# Designing a minibinder for cysteine dioxygenase type I

The target is cysteine dioxygenase type I from Actinomycetes.

Target sequence: MSITFTHRRGIRPVTGLAALARRYAENLSIAPHFNAESRWYARIGGDSTHEAWLLTWLPGQATDLHDHGGSAGAFLVGGGVLTEQVVRRGATLVDTAFVEGQVRSFGRRHVHRIVNSGTAPAISLHVYAPALREMTRYRVDDGGLRVAAVETAGVDW

Starting minibinder: MIKLLSKEFEEKSKRLKEVYFDEDDGVIYILYSDKKGNVELIIVDGKYLEFVDINDDEDLEIVLRFLRQ

Modelled complex:
Amino acid sequence: MSITFTHRRGIRPVTGLAALARRYAENLSIAPHFNAESRWYARIGGDSTHEAWLLTWLPGQATDLHDHGGSAGAFLVGGGVLTEQVVRRGATLVDTAFVEGQVRSFGRRHVHRIVNSGTAPAISLHVYAPALREMTRYRVDDGGLRVAAVETAGVDW
Amino acid sequence: MIKLLSKEFEEKSKRLKEVYFDEDDGVIYILYSDKKGNVELIIVDGKYLEFVDINDDEDLEIVLRFLRQ
Repeated sequence: MSITFTHRRGIRPVTGLAALARRYAENLSIAPHFNAESRWYARIGGDSTHEAWLLTWLPGQATDLHDHGGSAGAFLVGGGVLTEQVVRRGATLVDTAFVEGQVRSFGRRHVHRIVNSGTAPAISLHVYAPALREMTRYRVDDGGLRVAAVETAGVDW
Repeated sequence: MIKLLSKEFEEKSKRLKEVYFDEDDGVIYILYSDKKGNVELIIVDGKYLEFVDINDDEDLEIVLRFLRQ
């Protein structure tokens, strides 16, 4: 099994993180919880090469626009519908909706925002390789993409 | 063996669409690119769908090498 697309291991790099996410979903040992005040999240596994998280999203719950500190990643939608907004060339945001069973994989420079724009709760499973160390949050303004904050593992989450 | 099945400009999305097929396992790869240089790979493996965002040249090189063996 390839761990990440960006590691360039050569076996099947484009499916490594997606396969890992699916394996976590098949072996999930905790029940998702929903929190009216904010997204709910729990770390569900990991080792020296990766980490995995389970997240839930009530309608309207979202991330800020952010990157992954050089980690590659994937997310699997386990229930409901999630919309991803991806920063494309020229600071243009492109929206894609994902339904149950679908996976988004991305490389180490991916900048996105995820939101539950629907009317039903959503559940997603996220893997990162390597484990997240930093995340930069961004804002879009007249001049393009601006850094709003830098958050650090063990400090900010 | 992965072979190219089709290459066409998709008017709806304004993107170039290339469809590849792996004869050994039946996986379909759909590569989308636009004039701004944005690239996306969709992997269809039976009932599973994976959407791969390709936003740097190293990742694109890896994908193209894989598809065009």

All structures and outcomes here are computed rather than measured, with each change judged by how a model rates the predicted interface.

1. Introduce Val27Gln/Glu40Phe/Ile43Gln and what you get is a large decline in predicted binding. In the starting binder, Glu40 forms a salt bridge with the target's Arg104, while Val27 and Ile43 graze the target's Arg12 and Thr15. Phenylalanine cannot keep that charge pair, but any of the three substitutions could be why the model finds no reliable pose. The starting design remains the current lead.

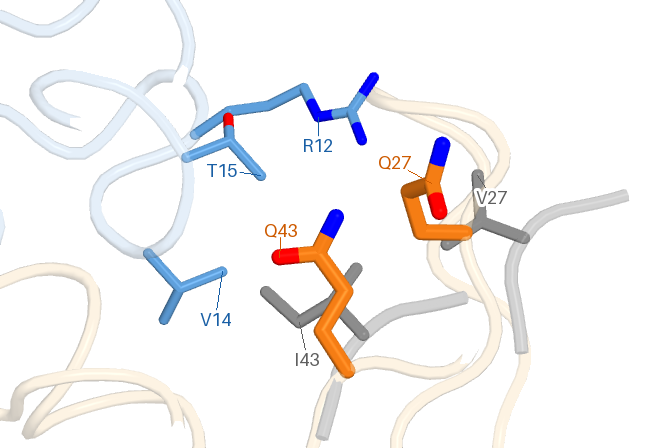
Ile43Gln and Val27Gln overlaid on the earlier pose near target Arg12, Val14 and Thr15, with old side chains gray, new ones orange and target residues blue. These views use one predicted model apiece and draw its polar contacts as dashes; some don't hold up in repeat predictions, and the text doesn't count them.

2. Given Glu50Tyr, the model expects sharply diminished binding. The binder's Glu50 rests against target Thr15, Ala18, Val103 and Ser105, and hydrogen-bonds to that serine. With tyrosine the placement becomes uncertain, perhaps because a rigid ring cannot reproduce the fit and hydrogen bond of the flexible glutamate. Glu50 stays.

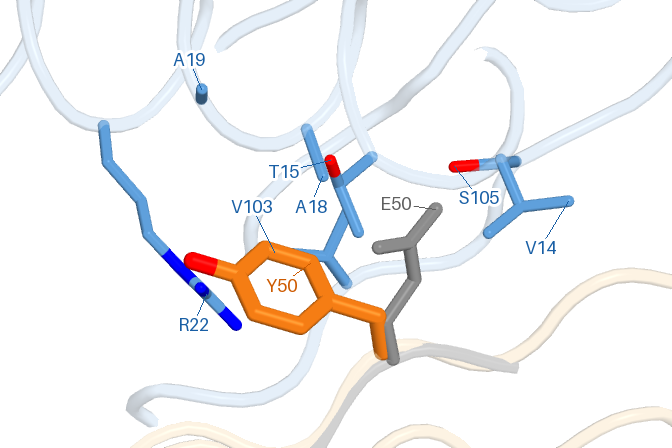
Glu50Tyr overlaid on the earlier pose, with target Thr15, Ala18, Val103 and Ser105.

3. For Asp59Ile, predicted binding is much lower, and the variant is dropped. Asp59, in the binder's helix, only brushes the target's Gly107, so its contacts do not explain why the model can no longer place the binder with confidence.

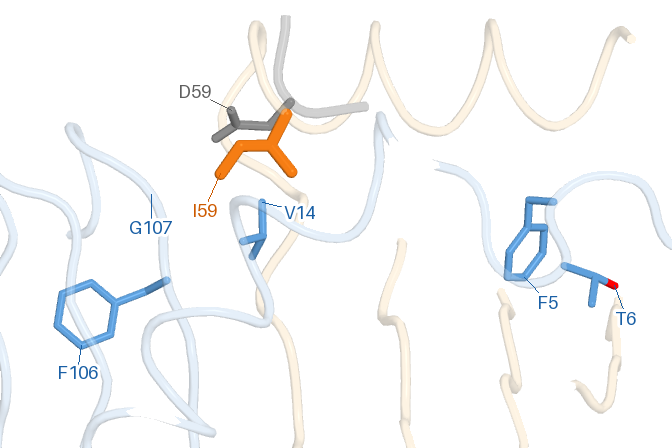
Asp59Ile with target Phe5, Phe106 and Gly107.

4. Bottom line on Glu50Asp/Phe51Tyr: far poorer predicted binding. The binder's Phe51 lies against target Phe98 and Gln102, and its backbone pairs with Val103 and Ser105 as neighboring strands do in a sheet. The substitutions look mild, shortening the acid at 50 and adding a hydroxyl at 51, yet together they leave no dependable pose. Neither is kept.

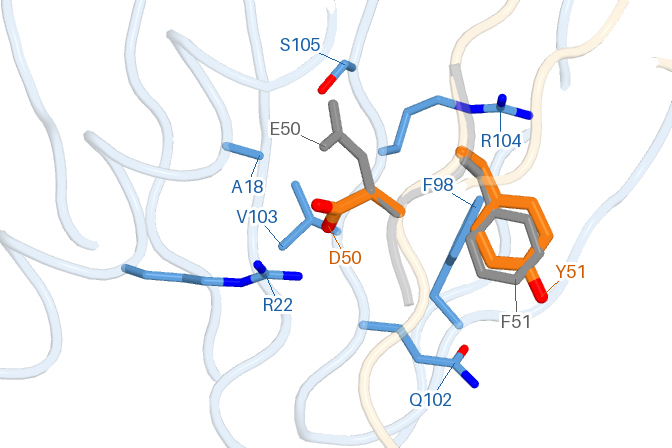
Glu50Asp and Phe51Tyr overlaid on the earlier pose, with target Ala18, Phe98, Gln102 and Ser105.

5. Computed for Glu50Arg/Phe51Ile: much weaker binding, with no settled pose. Arginine reverses the charge of the binder residue that hydrogen-bonds to target Ser105, and isoleucine removes the ring beside target Phe98. Either could unsettle the strand pairing, and the current lead stands.

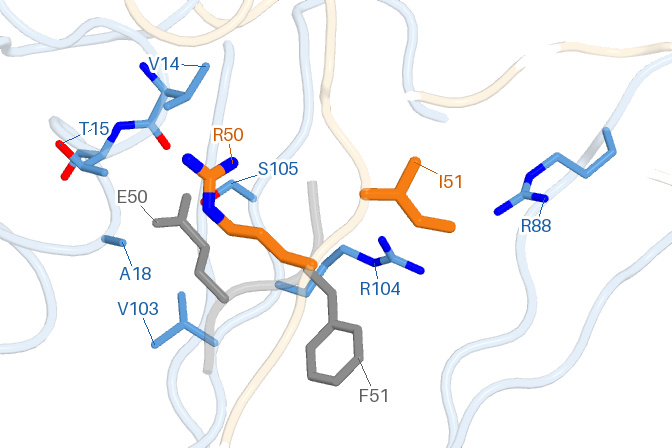
Glu50Arg and Phe51Ile overlaid on the earlier pose, with target Thr15, Ala18, Val103 and Ser105.

6. Introduce Tyr48Asn/Phe51Glu and predicted binding falls steeply. The binder gives up both the ring lying against target Arg22 and the ring against Phe98, and its position becomes uncertain. A carboxylate is probably a poor neighbor for Phe98, though this pair cannot separate the two effects. The variant is discarded.

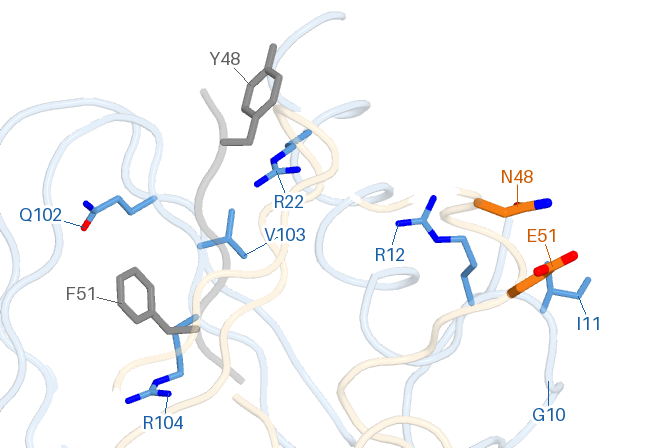
Tyr48Asn and Phe51Glu overlaid on the earlier pose, with target Arg22, Gln102, Val103 and Arg104.

7. Given Asn38Asp/Leu49Phe/Phe51Ile, the model expects greatly diminished binding. The binder's Asn38 sits against target Arg88 and Arg89 and hydrogen-bonds to the Arg89 backbone, while Leu49 touches Gln102 and pairs with the Val103 backbone. Aspartate lacks asparagine's side-chain hydrogen-bond donor, which may matter, but the pairing strand changes too. No reliable complex emerges, and nothing carries forward.

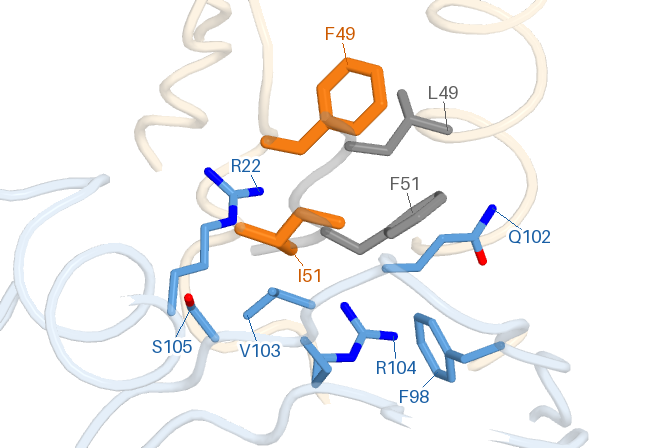
Leu49Phe and Phe51Ile overlaid on the earlier pose, with target Phe98, Gln102 and Val103.

8. For Tyr29Phe/Ile43Val/Glu50Leu, modelled binding is far lower and the pose is unresolved. The binder's Tyr29 and Ile43 have only glancing contact with target Arg12 and Thr15. Suspicion therefore falls on position 50, where leucine cannot make a side-chain hydrogen bond to target Ser105, although that substitution is not tested alone. The current lead is unchanged.

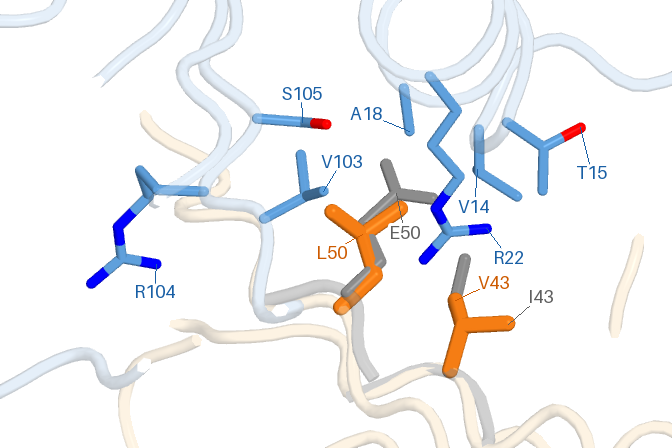
Glu50Leu and Ile43Val overlaid on the earlier pose, with target Thr15, Ala18, Val103 and Ser105.

9. Bottom line on Asn38Tyr: much poorer predicted binding, with no convincing placement. Aromatic rings often stack well on arginine, but this spot by target Arg88 and Arg89 seems to suit a small amide that can hydrogen-bond to the backbone. The binder keeps Asn38.

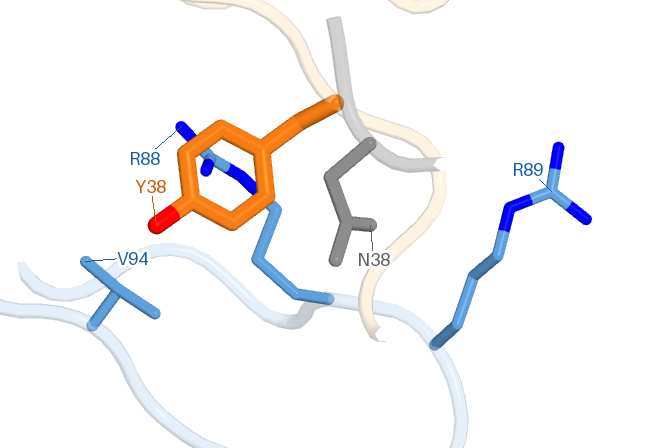
Asn38Tyr overlaid on the earlier pose, with target Arg88, Arg89 and Val94.

10. Computed for Leu49Trp/Phe51Ile/Asp56Ser: far weaker binding. The variant adds bulk where the binder meets target Gln102, removes the ring beside Phe98 and gives up Asp56's salt bridge to target Arg109. Any of these could account for the lack of a clear pose, and all are left behind.

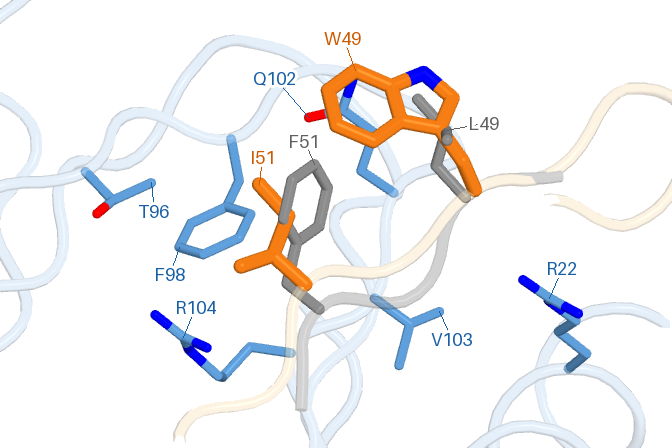
Leu49Trp and Phe51Ile overlaid on the earlier pose, with target Phe98, Gln102 and Val103.

11. Introduce Asn55Asp/Ile62Ala and what you get is an improvement in predicted binding. Asn55, in a binder loop, simply rests on target Arg109. Aspartate keeps that contact, adds Gly107 and hydrogen-bonds to the backbone of Gly107 and His110, a plausible fit for a carboxylate in a positively charged loop. The binder's Asp56 gains a salt bridge to target Arg108, while Asp53 loses its packing on Arg104. Ala62 retains little of isoleucine's contact with target Phe5. The credit cannot be divided, and both substitutions enter the current lead.

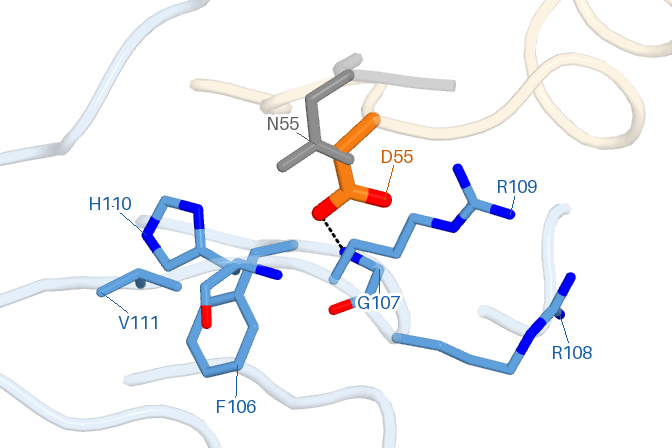
Asn55Asp with target Gly107, Arg108, Arg109 and His110.

12. Given Glu40Asp, the model expects improved binding. The binder's acid shortens by one carbon and switches its salt bridge from target Arg104 to Arg88. The charge is the same, so the gain probably comes from geometry, with the shorter side chain better placed for its new partner. This becomes the current lead.

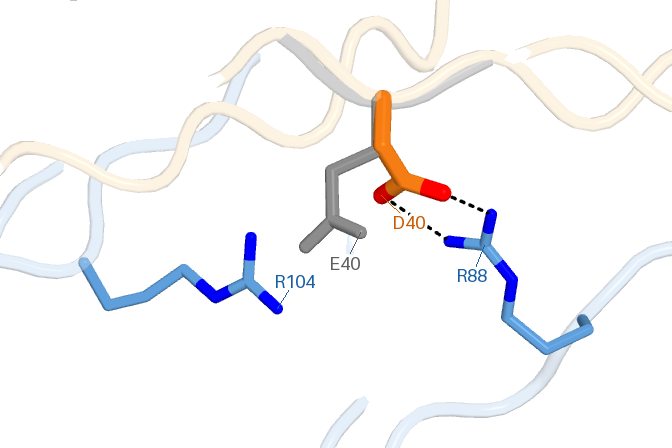
Glu40Asp with target Arg88 and Arg104.

13. For Phe21Arg/Lys36Tyr, predicted binding is much lower. In a binder loop, Tyr36 settles against target Arg89 and Gly90, which lysine hardly reaches. Position 21 has no lasting target contact with either residue, so the contacts do not explain the drop. Losing a hydrophobic strand residue might disturb the binder's own fold. The pair is set aside.

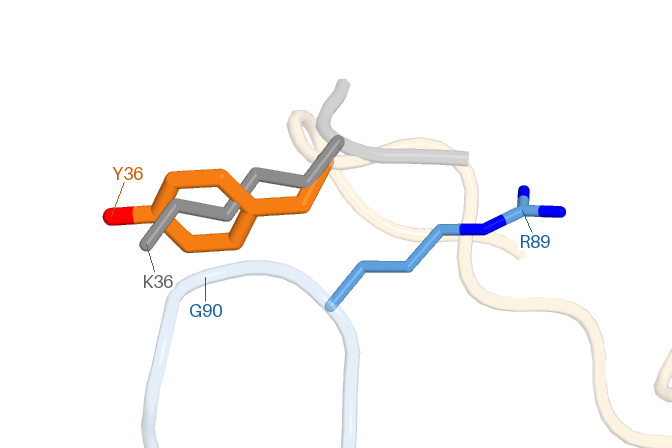
Lys36Tyr with target Arg89 and Gly90.

14. Bottom line on Lys36Tyr/Ile42Thr/Tyr48Asn: poorer predicted binding. The binder's Tyr36 again lies against target Arg89 and Gly90, Asn48 keeps contact with target Arg22, and the backbone of binder Leu49 gains a hydrogen bond to that arginine. Position 42 has no persistent target contact before or after. The cost may lie in the smaller side chain at 48 or in a more polar strand at 42. The current lead holds.

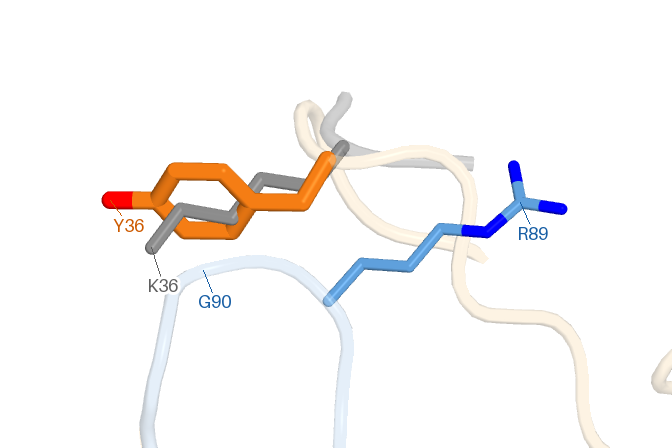
The Lys36Tyr substitution beside target Arg89 and Gly90.

15. Computed for Tyr48Asn alone: much weaker binding. Asn48 still touches target Arg22 and now hydrogen-bonds to it, as does the backbone of binder Leu49. Extra hydrogen bonds thus do not guarantee a better prediction. In this background they may fail to replace the broad face of a tyrosine ring, and the current lead keeps Tyr48.

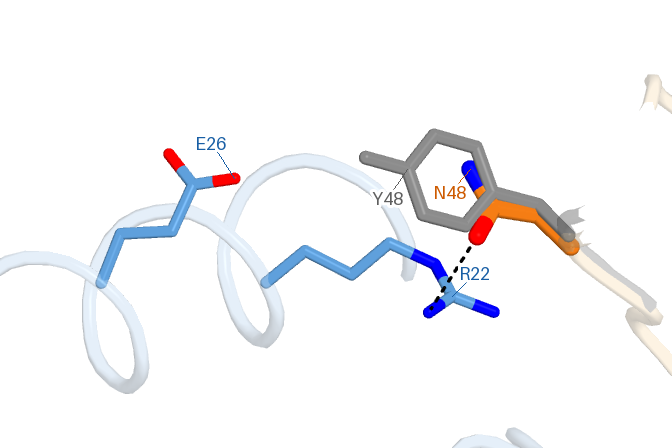
Tyr48Asn with target Arg22 and Glu26.

16. Introduce Gly37Trp and predicted binding declines sharply. In the current lead, Gly37 makes only light contact with target Arg89, and with tryptophan the model cannot settle on a pose. The large ring may not fit, or the binder's backbone may need glycine's flexibility as it leaves the loop. Gly37 stays.

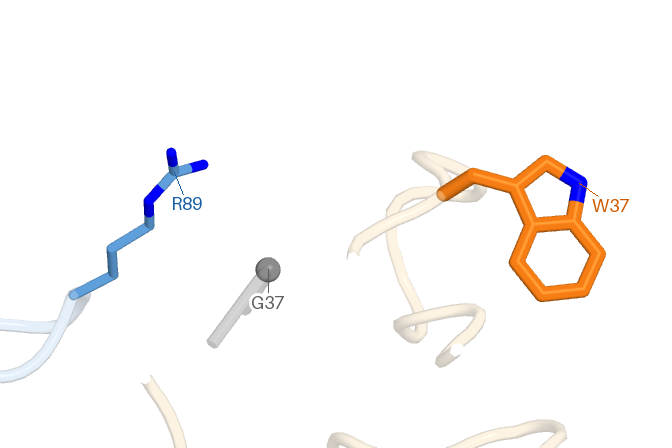
Gly37Trp overlaid on the earlier pose, with target Arg89.

17. Given Asp40Glu/Leu49Val/Glu50Arg, the model expects severely diminished binding and offers no trustworthy pose. The variant undoes the favorable shortening at binder position 40, trims the side chain against target Gln102 and replaces the glutamate bonded to target Ser105. Glu40 supported a pose earlier, so the changes at 49 and 50 are the likelier causes. None is retained.

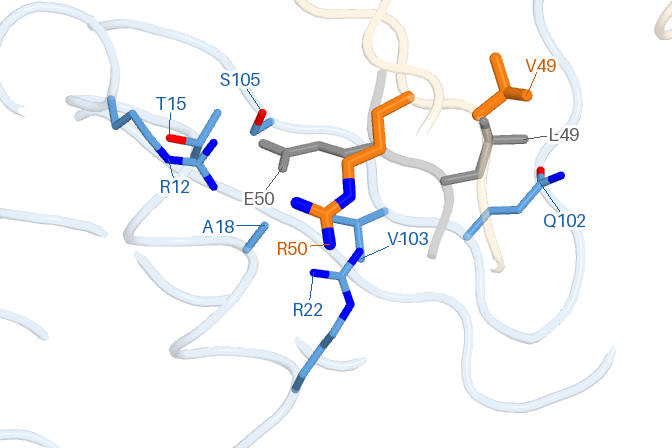
Leu49Val and Glu50Arg overlaid on the earlier pose, with target Ala18, Gln102, Val103 and Ser105.

18. For Glu23Thr/Lys36Tyr/Tyr48Asn, predicted binding is higher. The binder's Tyr36 lies against target Arg89 and Gly90, Asn48 stays against Arg22, and binder Glu58 regains the salt bridge to target Arg108 seen in the starting design. Position 23 has no steady target contact as either residue. This variant differs from variant 14 only in carrying Thr23 and keeping Ile42, so direct contacts do not readily explain the reversal, and the effect of the other two substitutions appears to depend on context. All three are carried forward.

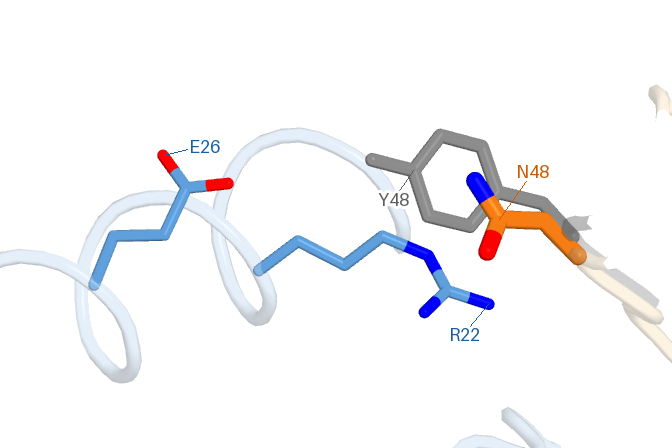
The Tyr48Asn substitution beside target Arg22 and Glu26.

Variant 18 is the best design overall. It carries Glu23Thr/Lys36Tyr/Glu40Asp/Tyr48Asn/Asn55Asp/Ile62Ala, has a confidently modelled interface and is predicted to bind far better than the starting design.

Final sequence: MIKLLSKEFEEKSKRLKEVYFDTDDGVIYILYSDKYGNVDLIIVDGKNLEFVDIDDDEDLEAVLRFLRQ

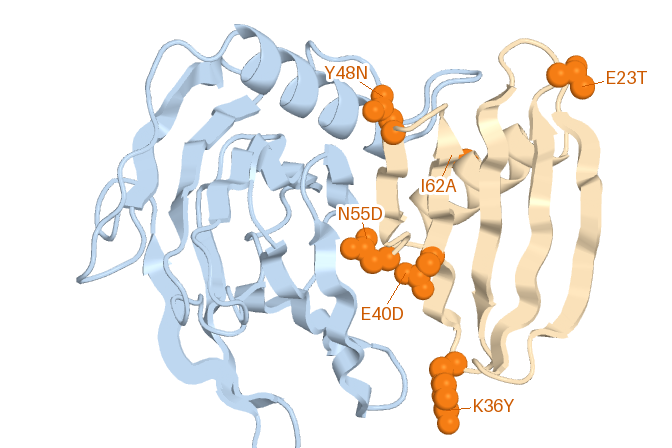
The final complex, with the target pale blue, the binder pale orange and side chains that differ from the start shown as orange spheres.

The predictions favor a binder whose strand at positions 49 to 53 pairs with the target's backbone at Val103 and Ser105. That strand does best with Leu49 against target Gln102, Glu50 hydrogen-bonded to Ser105, Phe51 against Phe98, and Asp53 engaging Arg88 and His110. Every variant that changes 49, 50 or 51 loses its pose, although only Glu50Tyr isolates one of them.

Around the strand, the predictions favor well-placed acids for the target's arginines: binder Asp40 for Arg88, Asp56 and Glu58 for Arg108, and Asp55 for the backbone of the Gly107 to His110 loop. Near target Arg89, they favor Gly37 and Asn38 over bulky rings. The binder's Tyr36 packs there and its Asn48 meets target Arg22, but these two come out ahead only together with Thr23. The changes to avoid are large aromatics at binder positions 37, 38 and 50, isoleucine at 59, and Tyr48Asn on its own.